# Side-chain recognition between a minibinder and a bacterial immunity protein

The target was a bacterial colicin/pyocin immunity protein: MTREKLIDLVIEIISVEGKTLEQIDRLIEVFEKNVPHPSPTDLIYHEDLTPEEIVDKALRYKPIQL

The starting design was a 79-residue minibinder: RSILLETFVGQILLVLKELGEEEAEKIEEAEGLSDVELIRIMRDIVKKVAPKQPLSERVRRMFDGFLRFAEEELREAEQ

Predicted complex (target, then binder):
Amino acid sequence: MTREKLIDLVIEIISVEGKTLEQIDRLIEVFEKNVPHPSPTDLIYHEDLTPEEIVDKALRYKPIQL
Amino acid sequence: RSILLETFVGQILLVLKELGEEEAEKIEEAEGLSDVELIRIMRDIVKKVAPKQPLSERVRRMFDGFLRFAEEELREAEQ
Repeated sequence: MTREKLIDLVIEIISVEGKTLEQIDRLIEVFEKNVPHPSPTDLIYHEDLTPEEIVDKALRYKPIQL
Repeated sequence: RSILLETFVGQILLVLKELGEEEAEKIEEAEGLSDVELIRIMRDIVKKVAPKQPLSERVRRMFDGFLRFAEEELREAEQ
């Protein structure tokens, strides 16, 4: 999934307009499956980020470097 | 108004309406108020509702995120 499609997805998740909770959950699942970040909902709810920043941080996530 | 506040308004309203909570109308009525007063109203509602309902994991994490956000915003507003 492209970066711009991921940004549109995050915008859709946070807007909620015309959606049920189940539809939002499914959009979140799609986001989780398409980024390396293990908990991308933390970027949405626990950090004050724009949709672009959320996607970039989710894509730039590096696994633990041991 | 911050993006994060708007996100919480929309998602908390959606949750409350799907749960049948009448207090969702208080949030809608409060949108014309200051951000601080809106946040205060929403915090009180979330604190009342969260222990009374079987919440999904996603909703719990969203409520927890909101309560943390609200605590910081309200603390800053008192300075």

The site comprised two stretches of the target. One ran from Ile13 to Ile28, with hydrophobic side chains such as Val16 and Leu21, accessible backbone groups and the acidic Asp25. The other ran from Ser39 to Thr50 and placed Tyr45 among mostly polar neighbours. Binder helices 1 and 4 each reached both stretches.

Each mutant was made from, and compared with, the best design so far, called the reference. All structures and binding outcomes were computational estimates, and none was measured.

## 1. Position 68

The first mutant had aspartate in place of Arg68, a helix 4 residue that grazed target His46. Predicted binding was essentially unchanged, and the starting design remained the reference. Aspartate made the same marginal contact, suggesting that charge mattered little at this edge of the site.

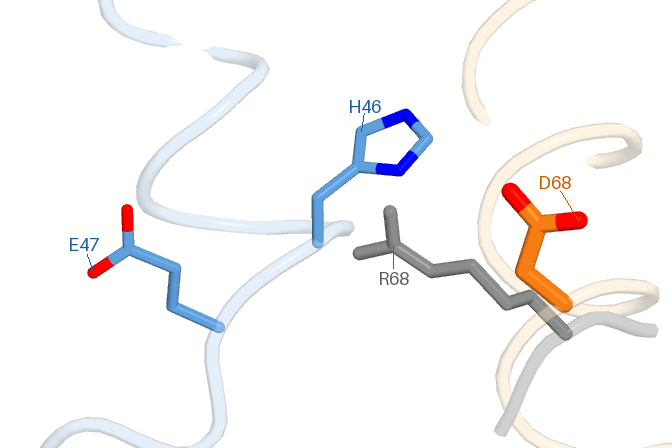
Aspartate (orange) in place of Arg68 (gray), with target His46 and Glu47 (blue). Each close-up shows one of several predicted models, with close polar atoms joined by dashes; the text follows the consensus of the predictions, so the two can differ.

## 2. Positions 10, 65 and 68

Asparagine in place of Gly10 and alanine in place of Gly65 were combined with aspartate in place of Arg68. The old residues only brushed the target: Gly10 at Val16, Gly65 at Tyr45 and His46, and Arg68 at His46.

This mutant far outperformed the reference in silico, and all three edits were carried forward. Asn10 hydrogen-bonded to the backbone of target Ile14 and lay against Ser15 and Val16, while Ala65 settled against target Tyr45 and His46. Asp68 had no lasting contact and had been neutral alone, so the gain probably came from filling the space beside one or both glycines.

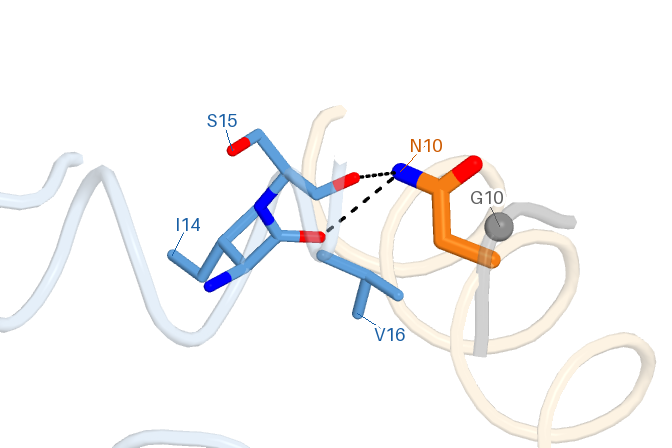
Asparagine in place of Gly10, with target Ile14, Ser15 and Val16.

## 3. Positions 2 and 4

The edits were asparagine in place of Ser2, which skimmed target Asp48, and valine in place of Leu4, which rested on target Tyr45 and Asp48 and bonded to the latter through its own backbone. Predicted binding was greatly reduced. The binder could not be placed reliably on the target. Valine may have lacked leucine's reach, but the two edits were not separated.

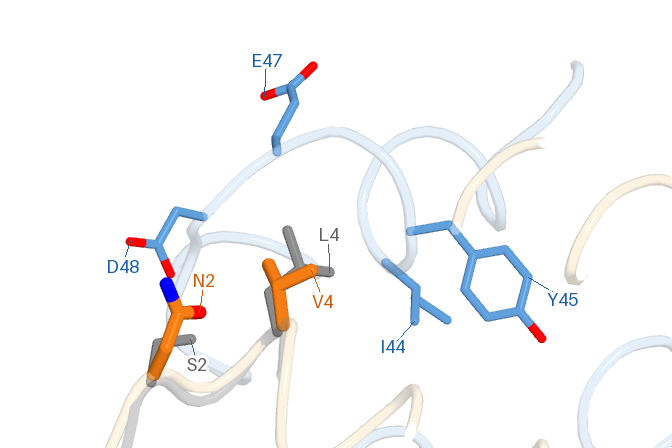
Valine in place of Leu4 and asparagine in place of Ser2, with target Tyr45 and Asp48.

## 4. Position 11

Glycine was put in place of Gln11, a helix 1 residue that contacted target Val16 and Tyr45 and hydrogen-bonded to Tyr45 and the Ile13 backbone. The mutant underperformed in silico. Gly11 made no persistent contact, and binder Arg58 lost its hydrogen bond to target Tyr45. Removing the side chain probably left the tyrosine less well supported.

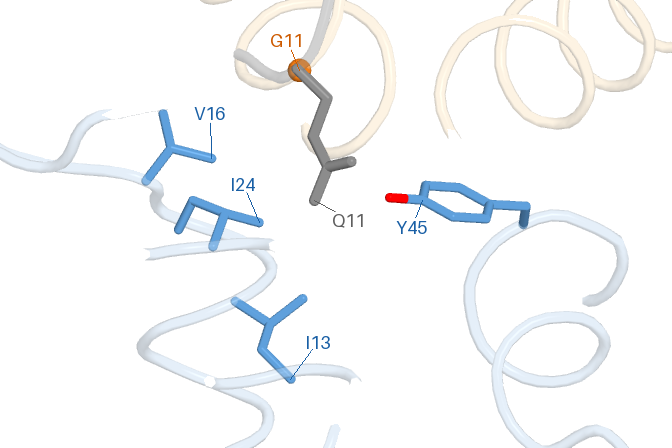
Glycine in place of Gln11, with target Ile13, Val16 and Tyr45.

## 5. Positions 10, 18 and 59

This mutant carried tyrosine in place of Asn10, asparagine in place of Glu18 and isoleucine in place of Val59. Asn10 had bonded to the backbone of target Ile14. Glu18 had lain along target Thr20 and Leu21, bonding to the Leu21 backbone, and Val59 had also touched that leucine.

Predicted binding was sharply reduced. Both backbone hydrogen bonds disappeared, and binder Ile59 and Val15 no longer sat firmly against target Leu21. Losing those polar anchors was a plausible cause, although no single edit could be blamed.

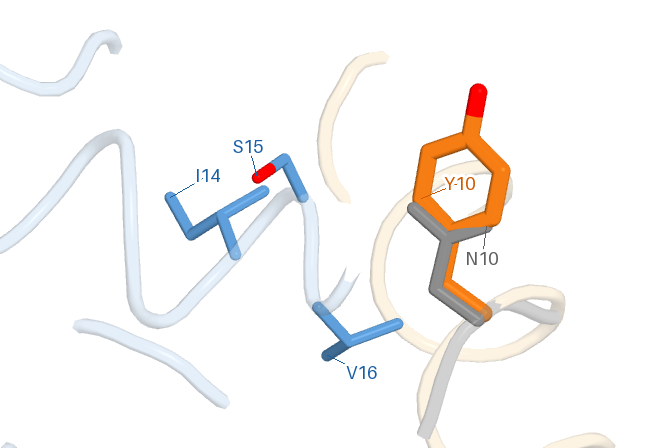
Tyrosine in place of Asn10, with target Ile14, Ser15 and Val16.

## 6. Positions 7, 11 and 18

Helix 1 received valine in place of Thr7, methionine in place of Gln11 and valine in place of Glu18. Thr7 had touched target Ile14 and Tyr45, while the other two supplied hydrogen bonds to target Ile13, Tyr45 and Leu21.

The combination underperformed by a wide margin in silico. Val7 preserved the threonine's contacts, but Met11 and Val18 offered only nonpolar contact, and Met11 met target Val16 and Ile24 without engaging Tyr45. Hydrophobic surface apparently did not compensate for the lost interactions.

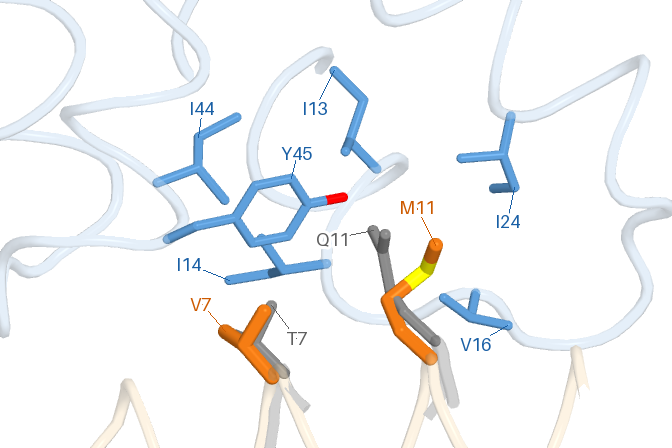
Methionine in place of Gln11 and valine in place of Thr7, with target Ile14, Val16, Ile24 and Tyr45.

## 7. Position 59

Leucine was introduced in place of Val59, which met target Leu21 from helix 4. Predicted binding was reduced. Leu59 touched the same partner, so the contacts did not explain the loss.

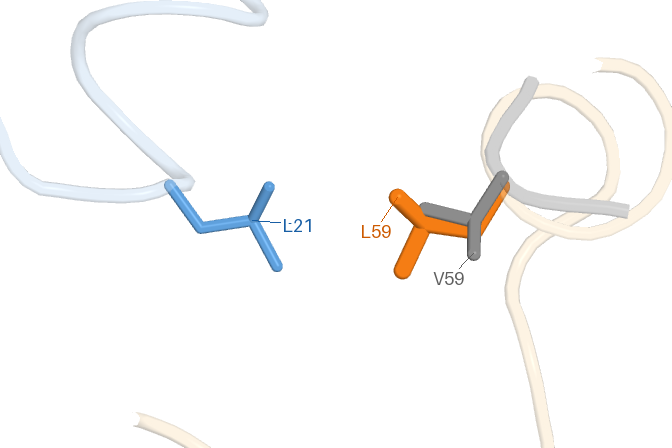
Leucine in place of Val59, with target Leu21.

## 8. Positions 3, 11 and 18

Lysine in place of Ile3 accompanied lysine in place of Gln11 and threonine in place of Glu18. Ile3 had leaned on target Thr50, Gln11 had bridged target Ile13 and Tyr45, and Glu18 had held the backbone of target Leu21. Predicted binding was severely reduced, and no dependable bound arrangement emerged. Disturbing both ends and the middle of helix 1's contact face may have been too much at once.

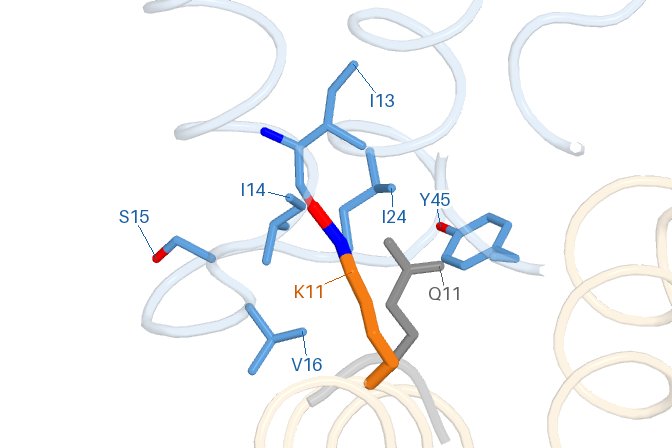
Lysine in place of Gln11, with target Ile13, Val16 and Tyr45.

## 9. Position 2

Alanine stood in place of Ser2, a loop residue in glancing contact with target Asp48. The mutant performed about as well as the reference in silico and was not retained. Ala2 was equally peripheral, implying that the serine hydroxyl contributed little.

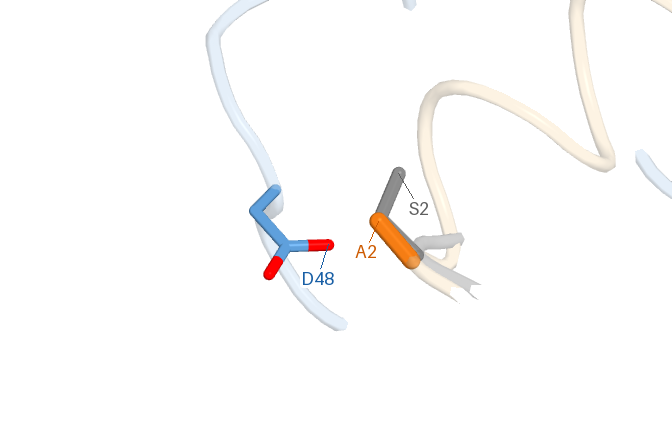
Alanine in place of Ser2, with target Asp48.

## 10. Position 62

The edit was glutamine in place of Met62, a helix 4 residue lying against target Tyr45. In silico, the mutant underperformed. Gln62 kept that contact and added a hydrogen bond, but binder Arg58 lost its bond to the tyrosine and Ala65 its contact with it. The new amide seemed to displace existing interactions that the flexible, nonpolar methionine had accommodated.

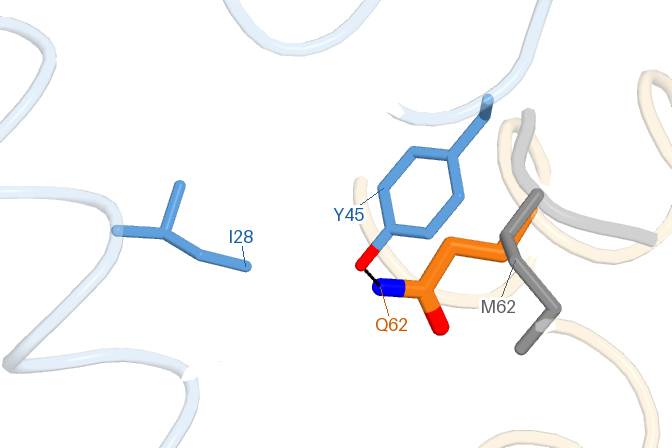
Glutamine in place of Met62, with target Ile28 and Tyr45.

## 11. Positions 2, 18 and 58

Alanine in place of Ser2 returned with methionine in place of Glu18 and lysine in place of Arg58. Ser2 had bordered target Asp48, and Glu18 had bonded to target Leu21. Arg58 had formed a salt bridge with target Asp25, touched Ile28 and hydrogen-bonded to Tyr45.

A large reduction in predicted binding followed, leaving the binder's placement uncertain. Since Ala2 had been neutral alone, suspicion fell on the other edits, both of which reduced hydrogen-bonding capacity.

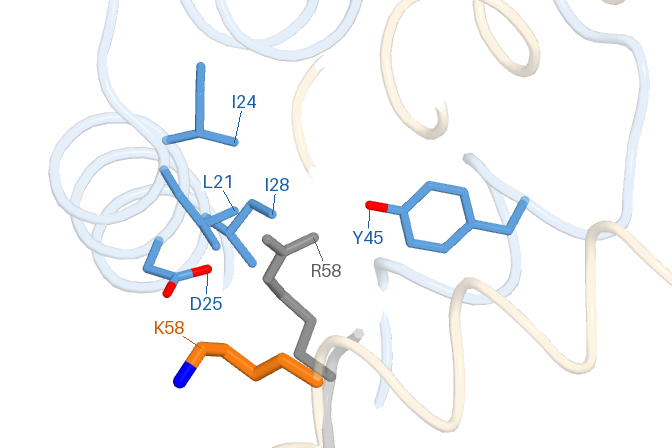
Lysine in place of Arg58, overlaid on the reference's pose, with target Asp25, Ile28 and Tyr45.

## 12. Positions 2 and 11

This mutant paired asparagine in place of Ser2, beside target Asp48, with arginine in place of Gln11, which touched target Ile13, Val16 and Tyr45. Predicted binding was reduced.

Asn2 stayed marginal. Arg11 still hydrogen-bonded to target Tyr45 but no longer nestled against it, and it took over the salt bridge with target Asp25. Binder Arg58 switched to target Glu32. The arginines may have competed, so that an attractive new ion pair came at the expense of an established one.

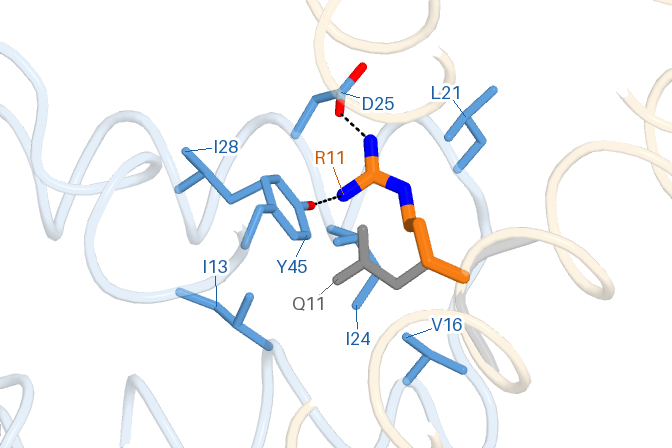
Arginine in place of Gln11, with target Ile24, Asp25 and Tyr45.

## 13. Positions 4 and 58

Phenylalanine in place of Leu4 came with alanine in place of Arg58. The leucine had contacted target Tyr45 and Asp48, and the arginine target Asp25, Ile28 and Tyr45. The mutant underperformed heavily in silico, with no trustworthy model of the complex. Alanine could not supply a salt bridge, a likely cost, though the bulkier Phe4 may also have contributed.

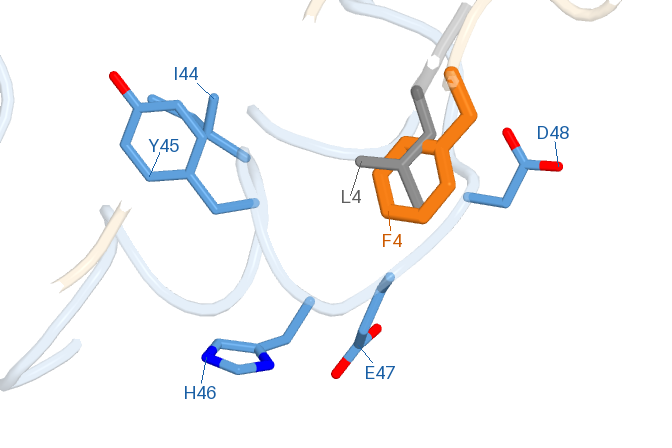
Phenylalanine in place of Leu4, with target Tyr45, Glu47 and Asp48.

## 14. Position 10

Glycine was restored in place of Asn10, which had bonded to the backbone of target Ile14 and covered Ser15 and Val16. The reversion reduced predicted binding. Gly10 retained only a faint touch on target Val16. This single edit isolated a contribution from the asparagine, probably because its short amide suited the exposed backbone there.

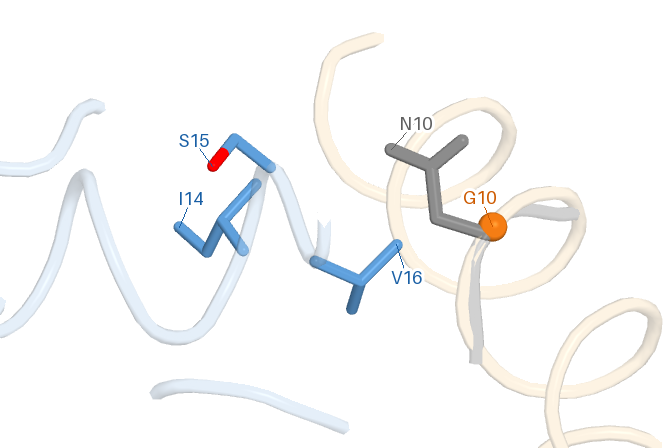
Glycine in place of Asn10, with target Ile14, Ser15 and Val16.

## 15. Position 61

Helix 4 received tyrosine in place of Arg61, which in the reference scarcely reached target Ser39 and Thr41. Predicted binding improved, and the mutant became the reference. Tyr61 lay against target Thr41, Tyr45 and His46 and hydrogen-bonded to Asp42 and His46. A rigid ring with a polar tip appeared to match this aromatic and polar patch better than a flexible arginine.

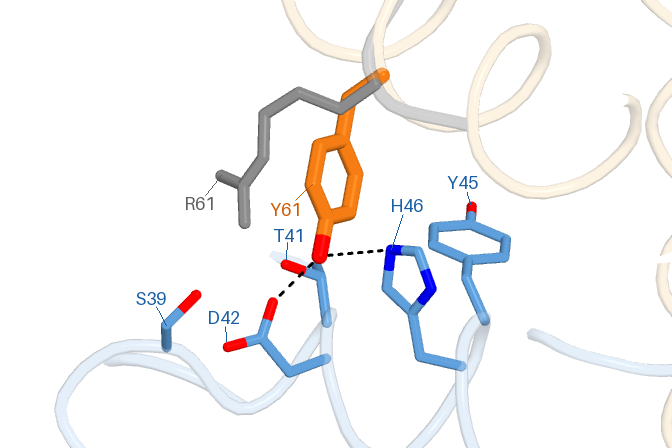
Tyrosine in place of Arg61, with target Thr41, Asp42, Tyr45 and His46.

## 16. Positions 4, 14 and 58

The edits were phenylalanine in place of Leu4, valine in place of Leu14 and lysine in place of Arg58. On the target, Leu4 had met Tyr45 and Asp48, Leu14 had covered Val16, Thr20 and Leu21, and Arg58 had paired with Asp25.

Predicted binding was much reduced. Phe4 spread across target residues 45 to 48 and Val14 kept hydrophobic contacts, but Lys58 hardly reached target Asp25. The lost salt bridge was one plausible cause, hinting that positive charge alone could not substitute for arginine's reach and geometry.

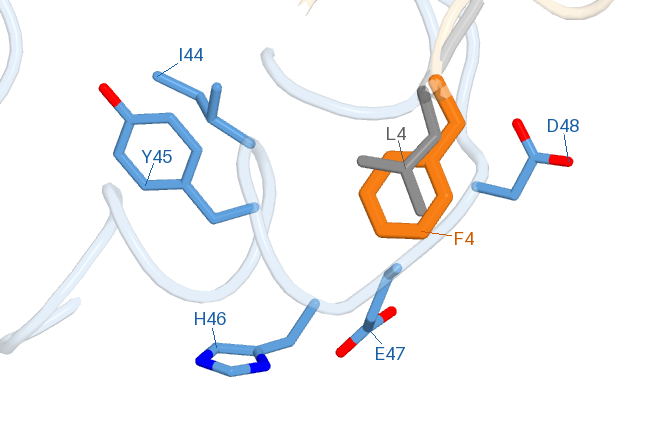
Phenylalanine in place of Leu4, with target Tyr45, His46, Glu47 and Asp48.

## 17. Positions 11, 58 and 61

Leucine in place of Gln11, histidine in place of Arg58 and asparagine in place of Tyr61 altered residues that all contacted target Tyr45. The mutant greatly underperformed the reference in silico. Leu11 touched only target Val16, His58 made a hydrogen bond but no salt bridge to target Asp25, and Asn61 merely grazed the tyrosine. The loss probably reflected this combined thinning of the interface.

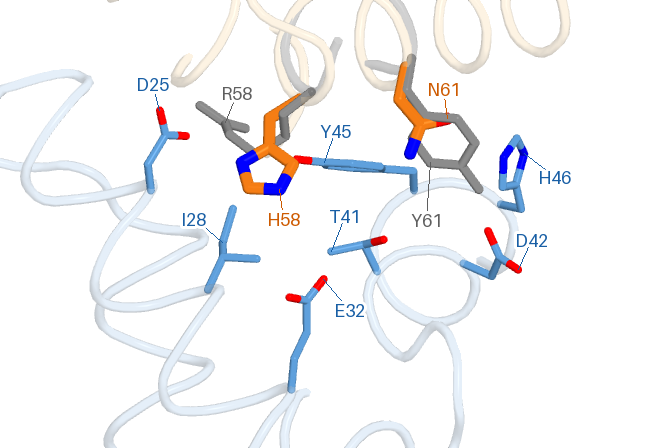
Histidine in place of Arg58 and asparagine in place of Tyr61, with target Asp25, Asp42 and Tyr45.

## 18. Positions 8 and 17

Histidine was put in place of Phe8, which rested on target Tyr45, and arginine in place of Lys17, which had no stable target partner. The mutant outperformed the reference in silico and replaced it, carrying both edits forward.

His8 stayed against target Tyr45 and added a hydrogen bond to its backbone, while Arg17 remained unengaged. Binder Tyr61 gained bonds to target Thr41, although Gln11 let go of target Ile13 and Val16. A ring able to hydrogen-bond was the likelier source of the gain, but neither edit was tested alone.

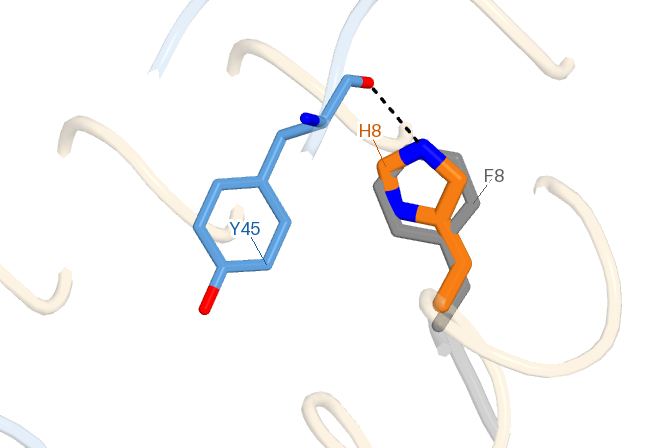
Histidine in place of Phe8, with target Tyr45.

## 19. Position 11

Asparagine was tried in place of Gln11, which now touched and hydrogen-bonded to target Tyr45 alone. Predicted binding was about the same, and the reference kept glutamine. Asn11 lost the hydrogen bond but stayed against the tyrosine, suggesting that in this setting close contact mattered more than the bond.

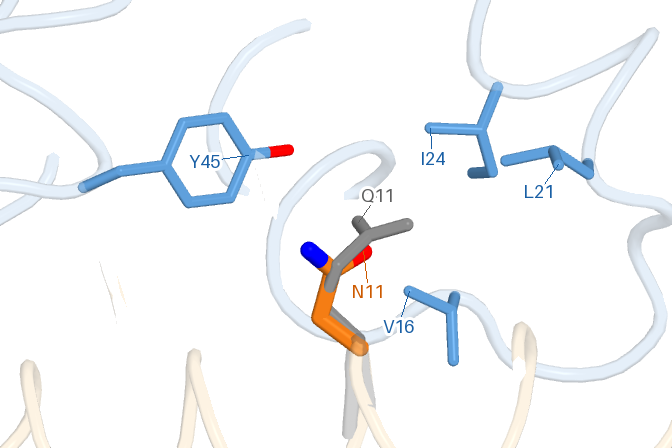
Asparagine in place of Gln11, with target Val16, Ile24 and Tyr45.

## The resulting design and the target's preferences

Mutant 18 was the best overall and far outperformed the starting design in silico. It carried His8, Asn10, Arg17, Tyr61, Ala65 and Asp68.

Its sequence was: RSILLETHVNQILLVLRELGEEEAEKIEEAEGLSDVELIRIMRDIVKKVAPKQPLSERVRYMFDAFLDFAEEELREAEQ

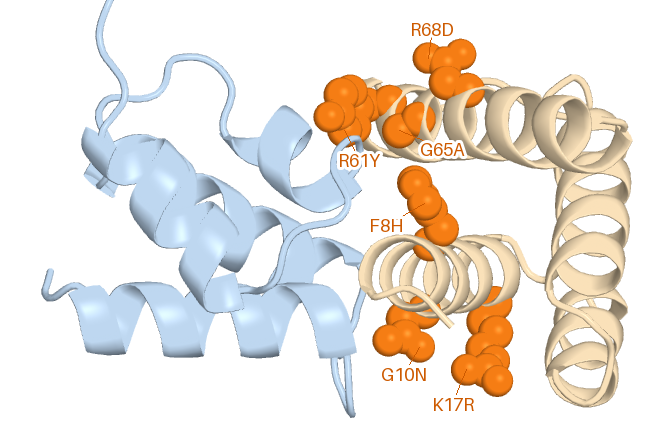
The final complex, with the target pale blue, the binder pale orange and side chains that differ from the start as orange spheres.

The predictions favored surrounding target Tyr45 from both helices. Helix 1 supplied Leu4, Thr7, a ring at position 8 (histidine in the best design) and a neutral amide at 11. Helix 4 supplied nonpolar Met62 and the hydrogen-bonding ring of Tyr61, with small Ala65 beside target His46. Along the other stretch, they favored polar side chains that met the target's backbone, namely Asn10 and, less certainly, Glu18. Aliphatic Leu14 and Val15 covered the patch around target Leu21, and Arg58 paired with target Asp25.

The predictions disfavored glycine at binder positions 10 and 11, leucine at 59 and glutamine at 62. Every mutant that replaced Leu4, Glu18 or Arg58, or put a charged or hydrophobic side chain at 11, also had reduced predicted binding, though always alongside other edits. The substitutions tested alone at peripheral positions 2 and 68 made little difference.